Client: How does a nanobody grip a surface where exposed backbone and small nonpolar patches lie beside helices carrying both positive and negative charges? My target is a GIY-YIG domain-containing protein from Bacillota.

Target sequence: MKQEGHSPKGTPFYCCQEFIYRKGRISMNYTYILTCADGTFYCGWTNDLDKRLKVHNQGKGAKYTKPRRPVVLSYYEAFETKQEAMSREYAIKHMSRAEKEHLIKKTGFQRTS

Starting nanobody: EVQLVESGGGTVQPGGSLRLSCEVSGTFLRINTMGWDRQAPGKQRELVATIIRSGTTYYADSVKGRFAISRDKDKNTVYLEMNNLKPEDTAVYYCDVGFTYEGSPYLIYSWGQGTQVTVSS

Predicted starting complex, target first:
């Protein structure tokens, strides 16, 4: 089966939360969660996380995020294909707040105490 | 560095009440969310309640109507009022915070050491 669980990912967000890298010669496809200024979440997909985050914060990203700027990146998953990223975006969009928080906390969280 | 200190846990009888507090300290630019998770022995950690920057609150179905989350905007302190406690509420309760450091476009979640809540007759 092509997709049993998690797809391979680029630089692990949960290990080094302050690092977001695109892979060198190859752009991956990403499903991501943003945290908006009001604390709500937005889910999308892109092939360029850094560019997409800038576009959202310039007010050109989405109707939802425009009035809720600044937005910050809270979670991402990397996929080899656009279709995989779009399918995952659909799945995440249908999750509850609790389920989205679980993803964010499980995969990249830094414990401080 | 961010530190979270939970307090207010303890042992109560079914039907009792407790009020948890969590004080968040450290250097950060902006707190986006505060909340409480819990973990019972042998179970996965689950979200109990979240309060976000706008003031909107979210609750697990199992605690709706019994628990109330609130925050003190002046002190970076979040509270969980727990009423009509049941044995299934027995767990370690963890305060958590989602925040950003100055200059960072990334959200970080941190949580404390936890405080034990035990409901037994």
């Amino acid at each position: 089966m092509k997709q049993e669980g998690h797809s391979p990912k680029g630089t692990p967000f949960y290990c080094c939360q302050e690092f977001i890298y695109r892979k060198g010669r190859i752009s991956m496809n990403y499903t991501y969660i943003l945290t908006c200024a009001d604390g709500t979440f937005y889910c999308g997909w892109t092939n360029d996380l850094d560019k997409r985050l800038k576009v959202h914060n310039q007010g050109k990203g989405a109707k939802y995020t425009k009035p809720r700027r600044p937005v910050v990146l809270s979670y991402y998953e990397a996929f080899e294909t656009k279709q995989e990223a779009m399918s995952r975006e659909y799945a995440i969009k249908h999750m509850s707040r609790a389920e989205k928080e679980h993803l964010i906390k499980k995969t990249g969280f830094q414990r401080t105490s | 560095e961010v530190q979270l200190v939970e307090s207010g846990g303890g042992t109560v009888q079914p039907g009792g009440s407790l009020r948890l507090s969590c004080e968040v300290s450290g250097t950060f630019l902006r707190i986006n969310t505060m909340g409480w998770d819990r973990q019972a022995p042998g179970k996965q950690r689950e979200l109990v309640a979240t309060i976000i920057r706008s003031g909107t609150t979210y609750y697990a179905d199992s605690v709706k109507g019994r628990f109330a989350i609130s925050r003190d905007k002046d002190k970076n302190t979040v509270y969980l009022e727990m009423n009509n406690l049941k044995p299934e509420d027995t767990a370690v309760y963890y305060c958590d915070v989602g925040f950003t450091y100055e200059g960072s476009p990334y959200l970080i979640y941190s949580w404390g050491q936890g405080t034990q809540v035990t409901v037994s007759s």

Consultant: It has to match hydrogen bonds, shape and charge together. The structures here are models, so read every effect on binding as a prediction. Numbering runs sequentially along each chain, with no antibody scheme. Each variant is compared with the template, meaning the best design so far.

Client: Does R30W, in CDR1, affect binding?

Consultant: It seems to: predicted binding improves, so this becomes the template. The arginine hydrogen-bonded to the backbone of target A37, whereas tryptophan rests against target P70, a plausible partner for a flat ring. Binder T33 and R53 gain hydrogen bonds to target R97 and A37 respectively, although some nonpolar contacts elsewhere disappear.

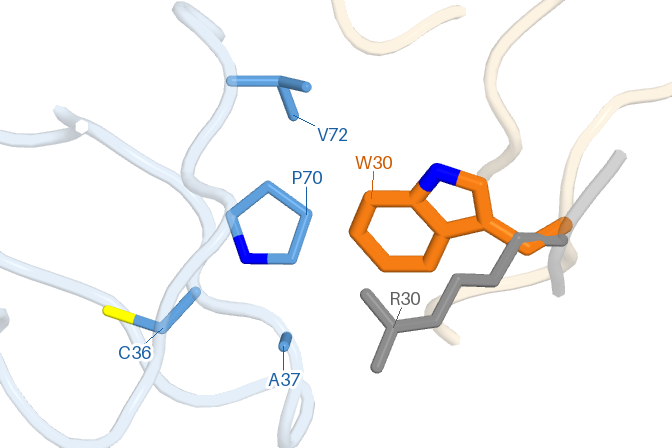
R30W near target A37 and P70, with the old side chain gray, the new one orange and target residues blue. In every panel, a dashed line is a polar contact in that particular model; a bond that most other predictions lack is treated as absent in the text.

Client: What do W30F, T50S, Y101L and S104T together do to affinity?

Consultant: Predicted affinity increases, and all four mutations enter the template. F30 reaches target A37 as well as P70, and S50 in CDR2 keeps the hydrogen bond to target E101. In CDR3, L101 gives up the tyrosine's hydrogen bond to target R111, while position 104 still only grazes target V72. No single mutation can take the credit.

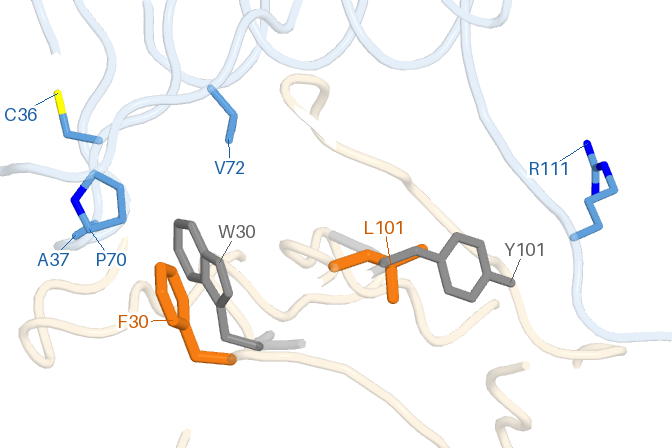
W30F and Y101L with target A37, P70 and R111.

Client: Is F30I worth synthesizing for tighter binding?

Consultant: No, it is predicted to bind far worse. Isoleucine loses the ring's hold on target A37 and P70, and binder N32 and R53 lose their hydrogen bonds to the nearby target backbone. Being nonpolar is apparently not enough here; an aromatic face seems to fit better.

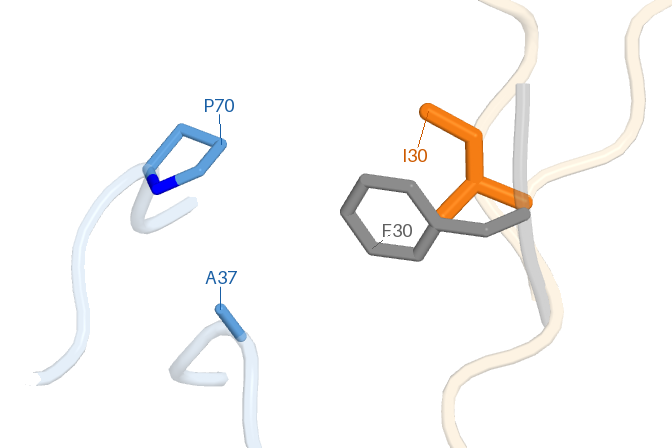
F30I beside target A37 and P70.

Client: Would I52N, D96V, T104W and L107Q make a stronger or weaker candidate?

Consultant: Far weaker in the prediction, with no reliable binding arrangement. In the template, I52 lies against target G39 and T40, L107 covers target T35, V72 and S74, and D96 forms a salt bridge with target K105. Making the first two polar, removing that charge or enlarging the peripheral T104 could each contribute.

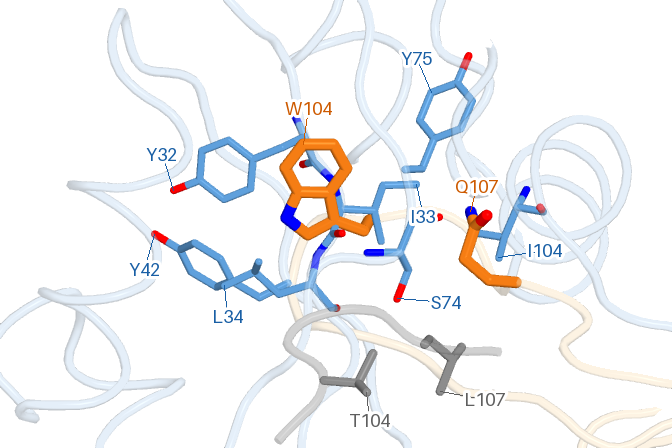
L107Q and T104W overlaid on the template's pose, near target L34, S74 and Y75.

Client: Do F30R, N32Y, T33N and Y58D change binding?

Consultant: They seem to: predicted binding weakens sharply, and no dependable pose emerges. The mutations replace CDR1 side chains that meet target P70, C36 and R97, plus the CDR2 tyrosine against that same arginine. Their separate effects can't be untangled.

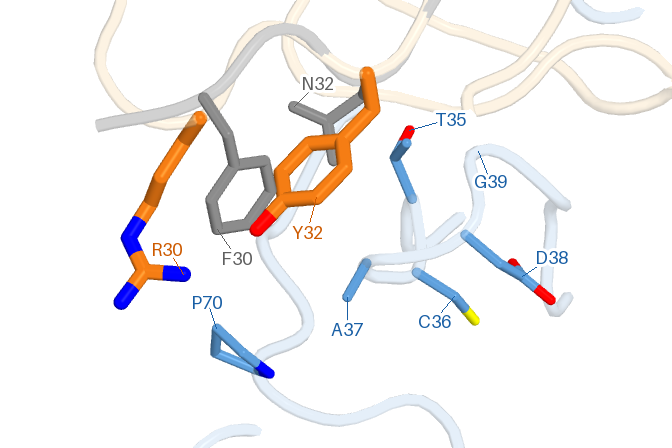
N32Y and F30R overlaid on the template's pose, near target T35, C36, A37 and P70.

Client: Evaluate the effect of N32A on affinity.

Consultant: Predicted affinity decreases. The asparagine touches target T35 and hydrogen-bonds to the backbone of target C36. Alanine has no amide to make that bond and only brushes target T35 and G39. Binder F30 also loses target P70, suggesting that N32 helps seat the loop.

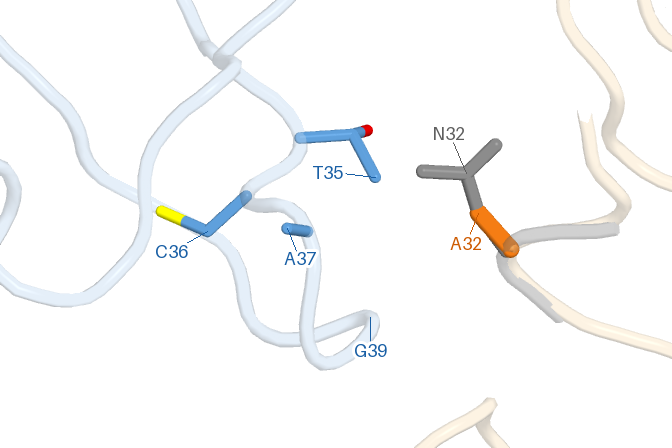
N32A with target T35, C36 and G39.

Client: Is Y109D, in CDR3, worth making?

Consultant: No, it probably binds far worse, and the model can't place it with confidence. The tyrosine lies across I104 and K105 on a target helix. Aspartate might look like a partner for lysine, but it likely sacrifices the broad surface covering the isoleucine and the lysine's hydrocarbon stem.

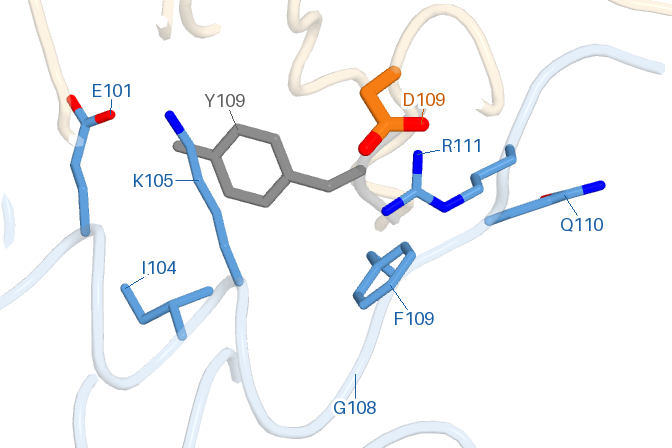
Y109D overlaid on the template's pose, by target I104 and K105.

Client: Stronger or weaker with I52F, Y58N, D96F and T100S?

Consultant: Much weaker, the models suggest. The binder shifts: F52 meets target R97 instead of G39 and T40, N58 lets go of that arginine, and F96 touches target K105 without a salt bridge. Position 100 stays marginal, while CDR1 loses target C36, A37 and P70. The added rings may not fit the original arrangement.

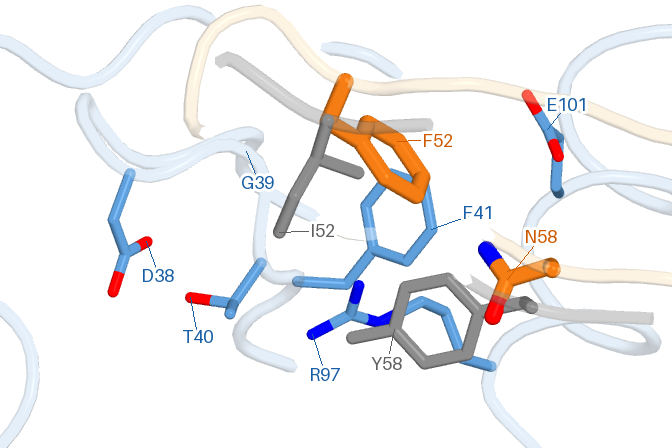
I52F and Y58N with target G39, T40 and R97.

Client: Tell me whether T33I, I52H, Y58R and L107V affect binding.

Consultant: Predicted binding weakens greatly, leaving no trustworthy pose. I33 cannot make threonine's hydrogen bond to target R97, and R58 could repel that arginine. H52 and V107 also alter side chains that fitted against target strands. Any of these might be responsible.

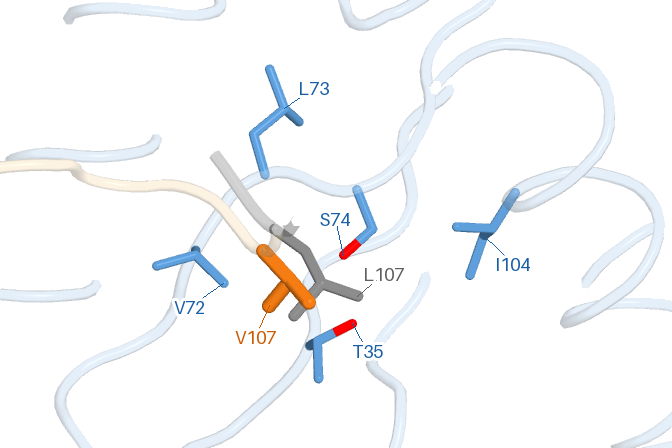
L107V overlaid on the template's pose, near target T35, V72, L73 and S74.

Client: How does Y109V affect affinity?

Consultant: Predicted affinity falls steeply, and the placement is uncertain. Valine is nonpolar and uncharged, so aspartate's charge is unlikely to be the whole problem at this position. Both are probably too short to span target I104 and K105 as tyrosine does.

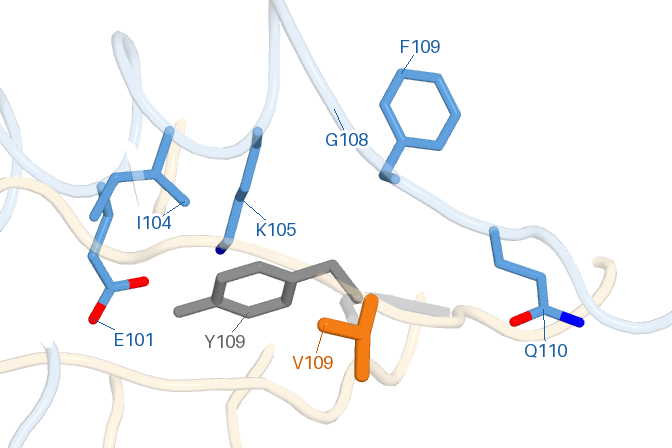
Y109V overlaid on the template's pose, by target I104 and K105.

Client: Would I108Q repay synthesis?

Consultant: Probably not; predicted binding looks about the same, so the template keeps isoleucine. Contact with target Q110 gives way to glancing touches along target Q110, R111 and T112, while binder Y109 picks up Q110. This CDR3 position faces the target's polar tail, which may explain its tolerance.

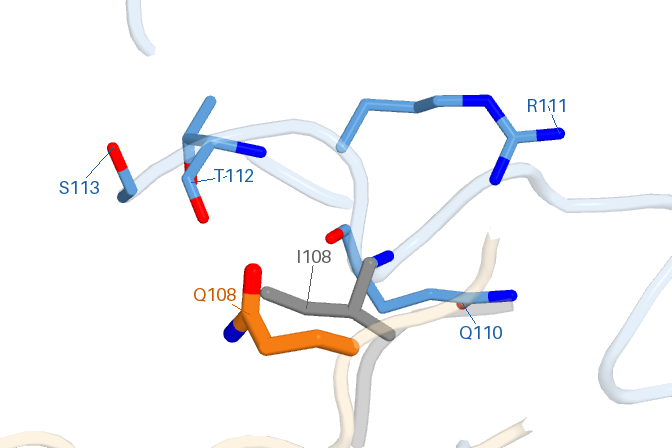
I108Q alongside target Q110, R111 and T112.

Client: Is R53L a stronger or weaker candidate?

Consultant: Far weaker, by the prediction. Leucine preserves CDR2's backbone hydrogen bond and contact with target D38, but the hydrogen bond to target A37's backbone goes. Losing a positive charge beside an aspartate may also matter. New CDR3 contacts with the target's tail evidently don't compensate.

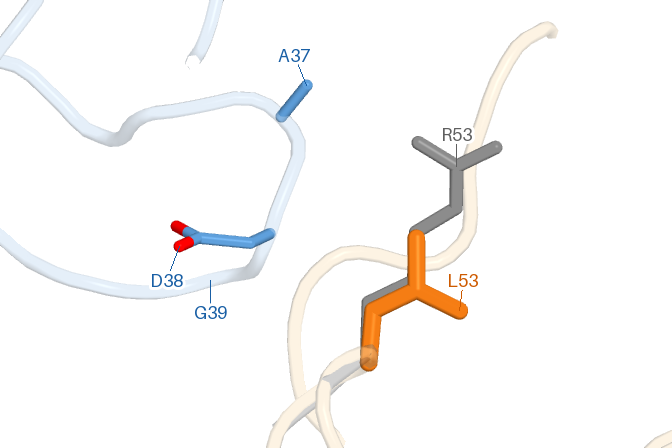
R53L at target A37, D38 and G39.

Client: Does L107W alter binding?

Consultant: It seems to: predicted binding is far poorer, with no convincing pose. The leucine nestles among target T35, V72 and S74 while its backbone hydrogen-bonds to target L73. Tryptophan may be too bulky to let the two backbones stay paired.

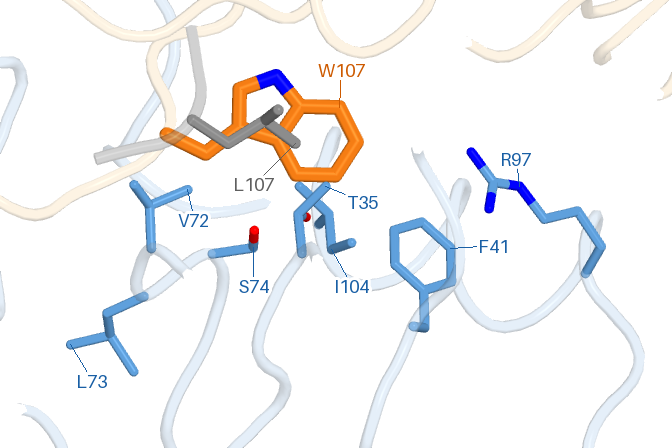
L107W overlaid on the template's pose, among target T35, V72, L73 and S74.

Client: What is the effect of Y58L on affinity?

Consultant: Predicted affinity decreases. Leucine still touches target R97 and adds A98, but binder T33 loses its hydrogen bond to that arginine, and binder L47 and I52 lose target E101 and T40 respectively. The tyrosine ring may hold the arginine where T33 can reach it.

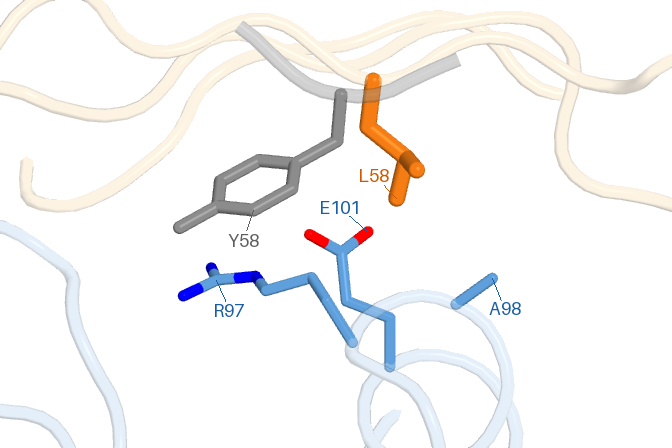
Y58L with target R97, A98 and E101.

Client: Should I synthesize the variant with N32F, I52L, Y106F and I108Y?

Consultant: No, it is expected to bind far worse. Each new side chain does find partners: F32 reaches target A37 and V72, L52 adds target R97, F106 adds target F109, and Y108 hydrogen-bonds to target E18. Yet the binder shifts, F30 leaves its patch, and N32's and T33's hydrogen bonds are gone. Extra contact seems a poor exchange for the original fit.

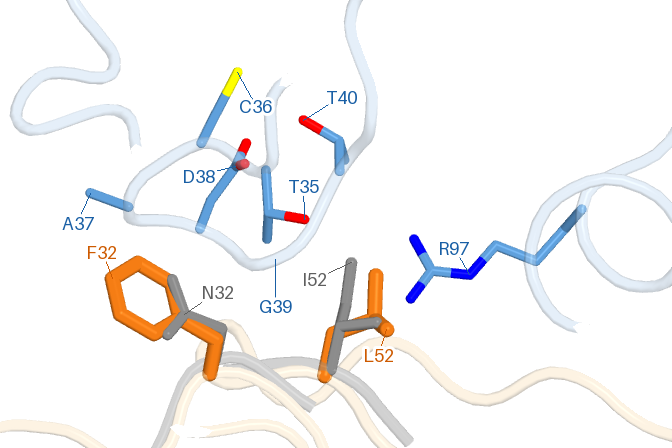
N32F and I52L near target T35, A37, G39, T40 and R97.

Client: Would I52T, P105L, Y106W and Y109H be stronger or weaker?

Consultant: Much weaker in the models, which settle on no credible arrangement. The template's P105 and Y106 meet target L73, through backbone bonding and side-chain contact respectively. Both are replaced while the side chains against target T40 and I104 shrink, so the cause is unresolved.

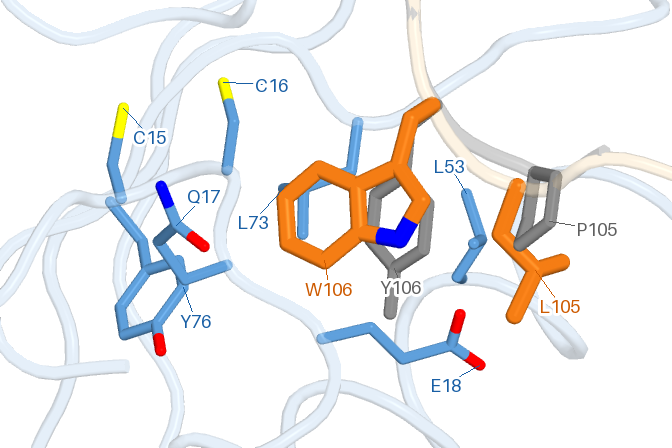
Y106W and P105L overlaid on the template's pose, near target E18, L53 and L73.

Client: Does S50N make a difference to binding?

Consultant: It seems to: predicted binding weakens. Asparagine keeps serine's hydrogen bond to target E101, but binder L47 loses that glutamate and binder T33 loses target R97. Threonine and serine both make the same bond, so the longer amide may be nudging its neighbors out of place.

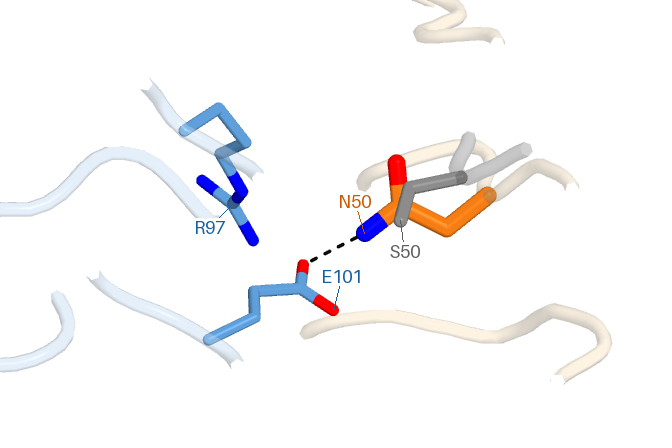
S50N with target R97 and E101.

Client: Evaluate F99V, P105S, Y109H and S110R for affinity.

Consultant: Predicted affinity goes down. H109 keeps target K105 but loses I104, and binder T33's hydrogen bond disappears. S105 retains the backbone bond to target L73, while positions 99 and 110 contribute little contact before or after. The smaller ring at 109 is a plausible cause, though it isn't isolated.

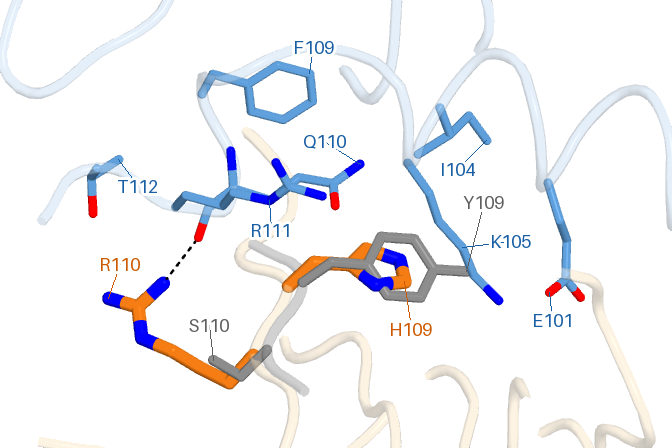
Y109H and S110R near target I104, K105, Q110 and T112.

Client: Is Y58E worth synthesizing?

Consultant: No, it probably binds far worse. Glutamate only skims target R97 and forms no salt bridge, and the same neighboring contacts vanish as with leucine. Opposite charge seems no substitute for a ring against this arginine.

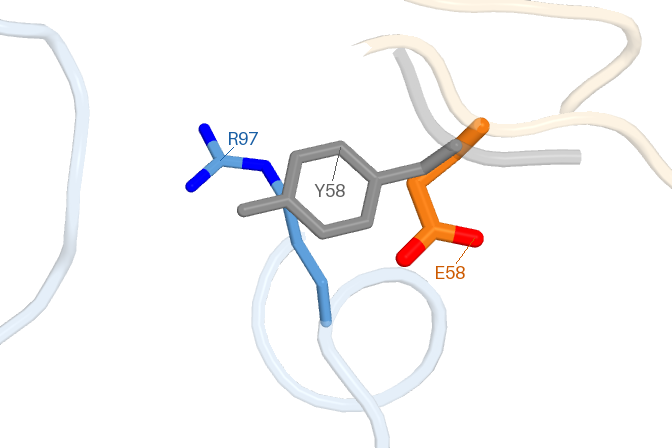
Y58E beside target R97.

Client: Which design is best overall?

Consultant: The template from the second variant, carrying R30F, T50S, Y101L and S104T relative to the start. It is predicted to bind far better than the starting nanobody, with a confidently modeled interface.

Final sequence: EVQLVESGGGTVQPGGSLRLSCEVSGTFLFINTMGWDRQAPGKQRELVASIIRSGTTYYADSVKGRFAISRDKDKNTVYLEMNNLKPEDTAVYYCDVGFTLEGTPYLIYSWGQGTQVTVSS

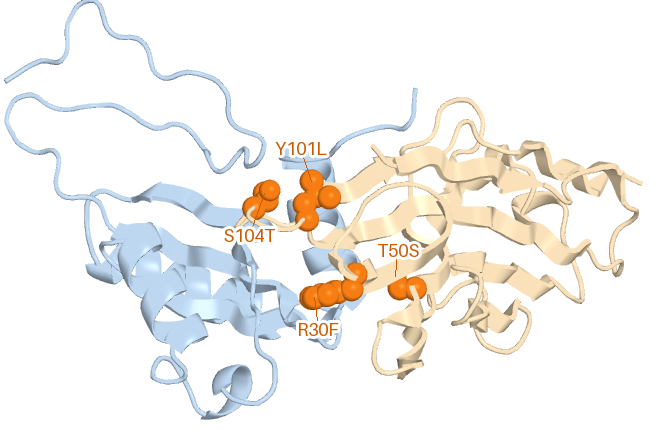
The final complex, with the target pale blue, the binder pale orange and side chains that differ from the start as orange spheres.

Client: So what does this target want from a binder?

Consultant: The predictions favor aromatic rings at three binder positions: 30 against target A37 and P70, 58 against target R97, and 109 across target I104 and K105. They favor leucine at 107, where CDR3 pairs with the backbone of target L73.

For polar contacts, they favor binder N32 and R53 bonding to the target backbone at C36 and A37, and a small hydroxyl side chain at 50 for target E101. Binder T33's bond to target R97, I52's fit against target G39 and T40, and the salt bridges from binder D37 and D96 to target K105 also belong to the modeled interface, though none is tested alone. Position 108 accepts glutamine.

They argue against trading those rings for aliphatic or acidic side chains, adding bulk at 50 or 107, and removing the hydrogen-bonding groups at 32 and 53.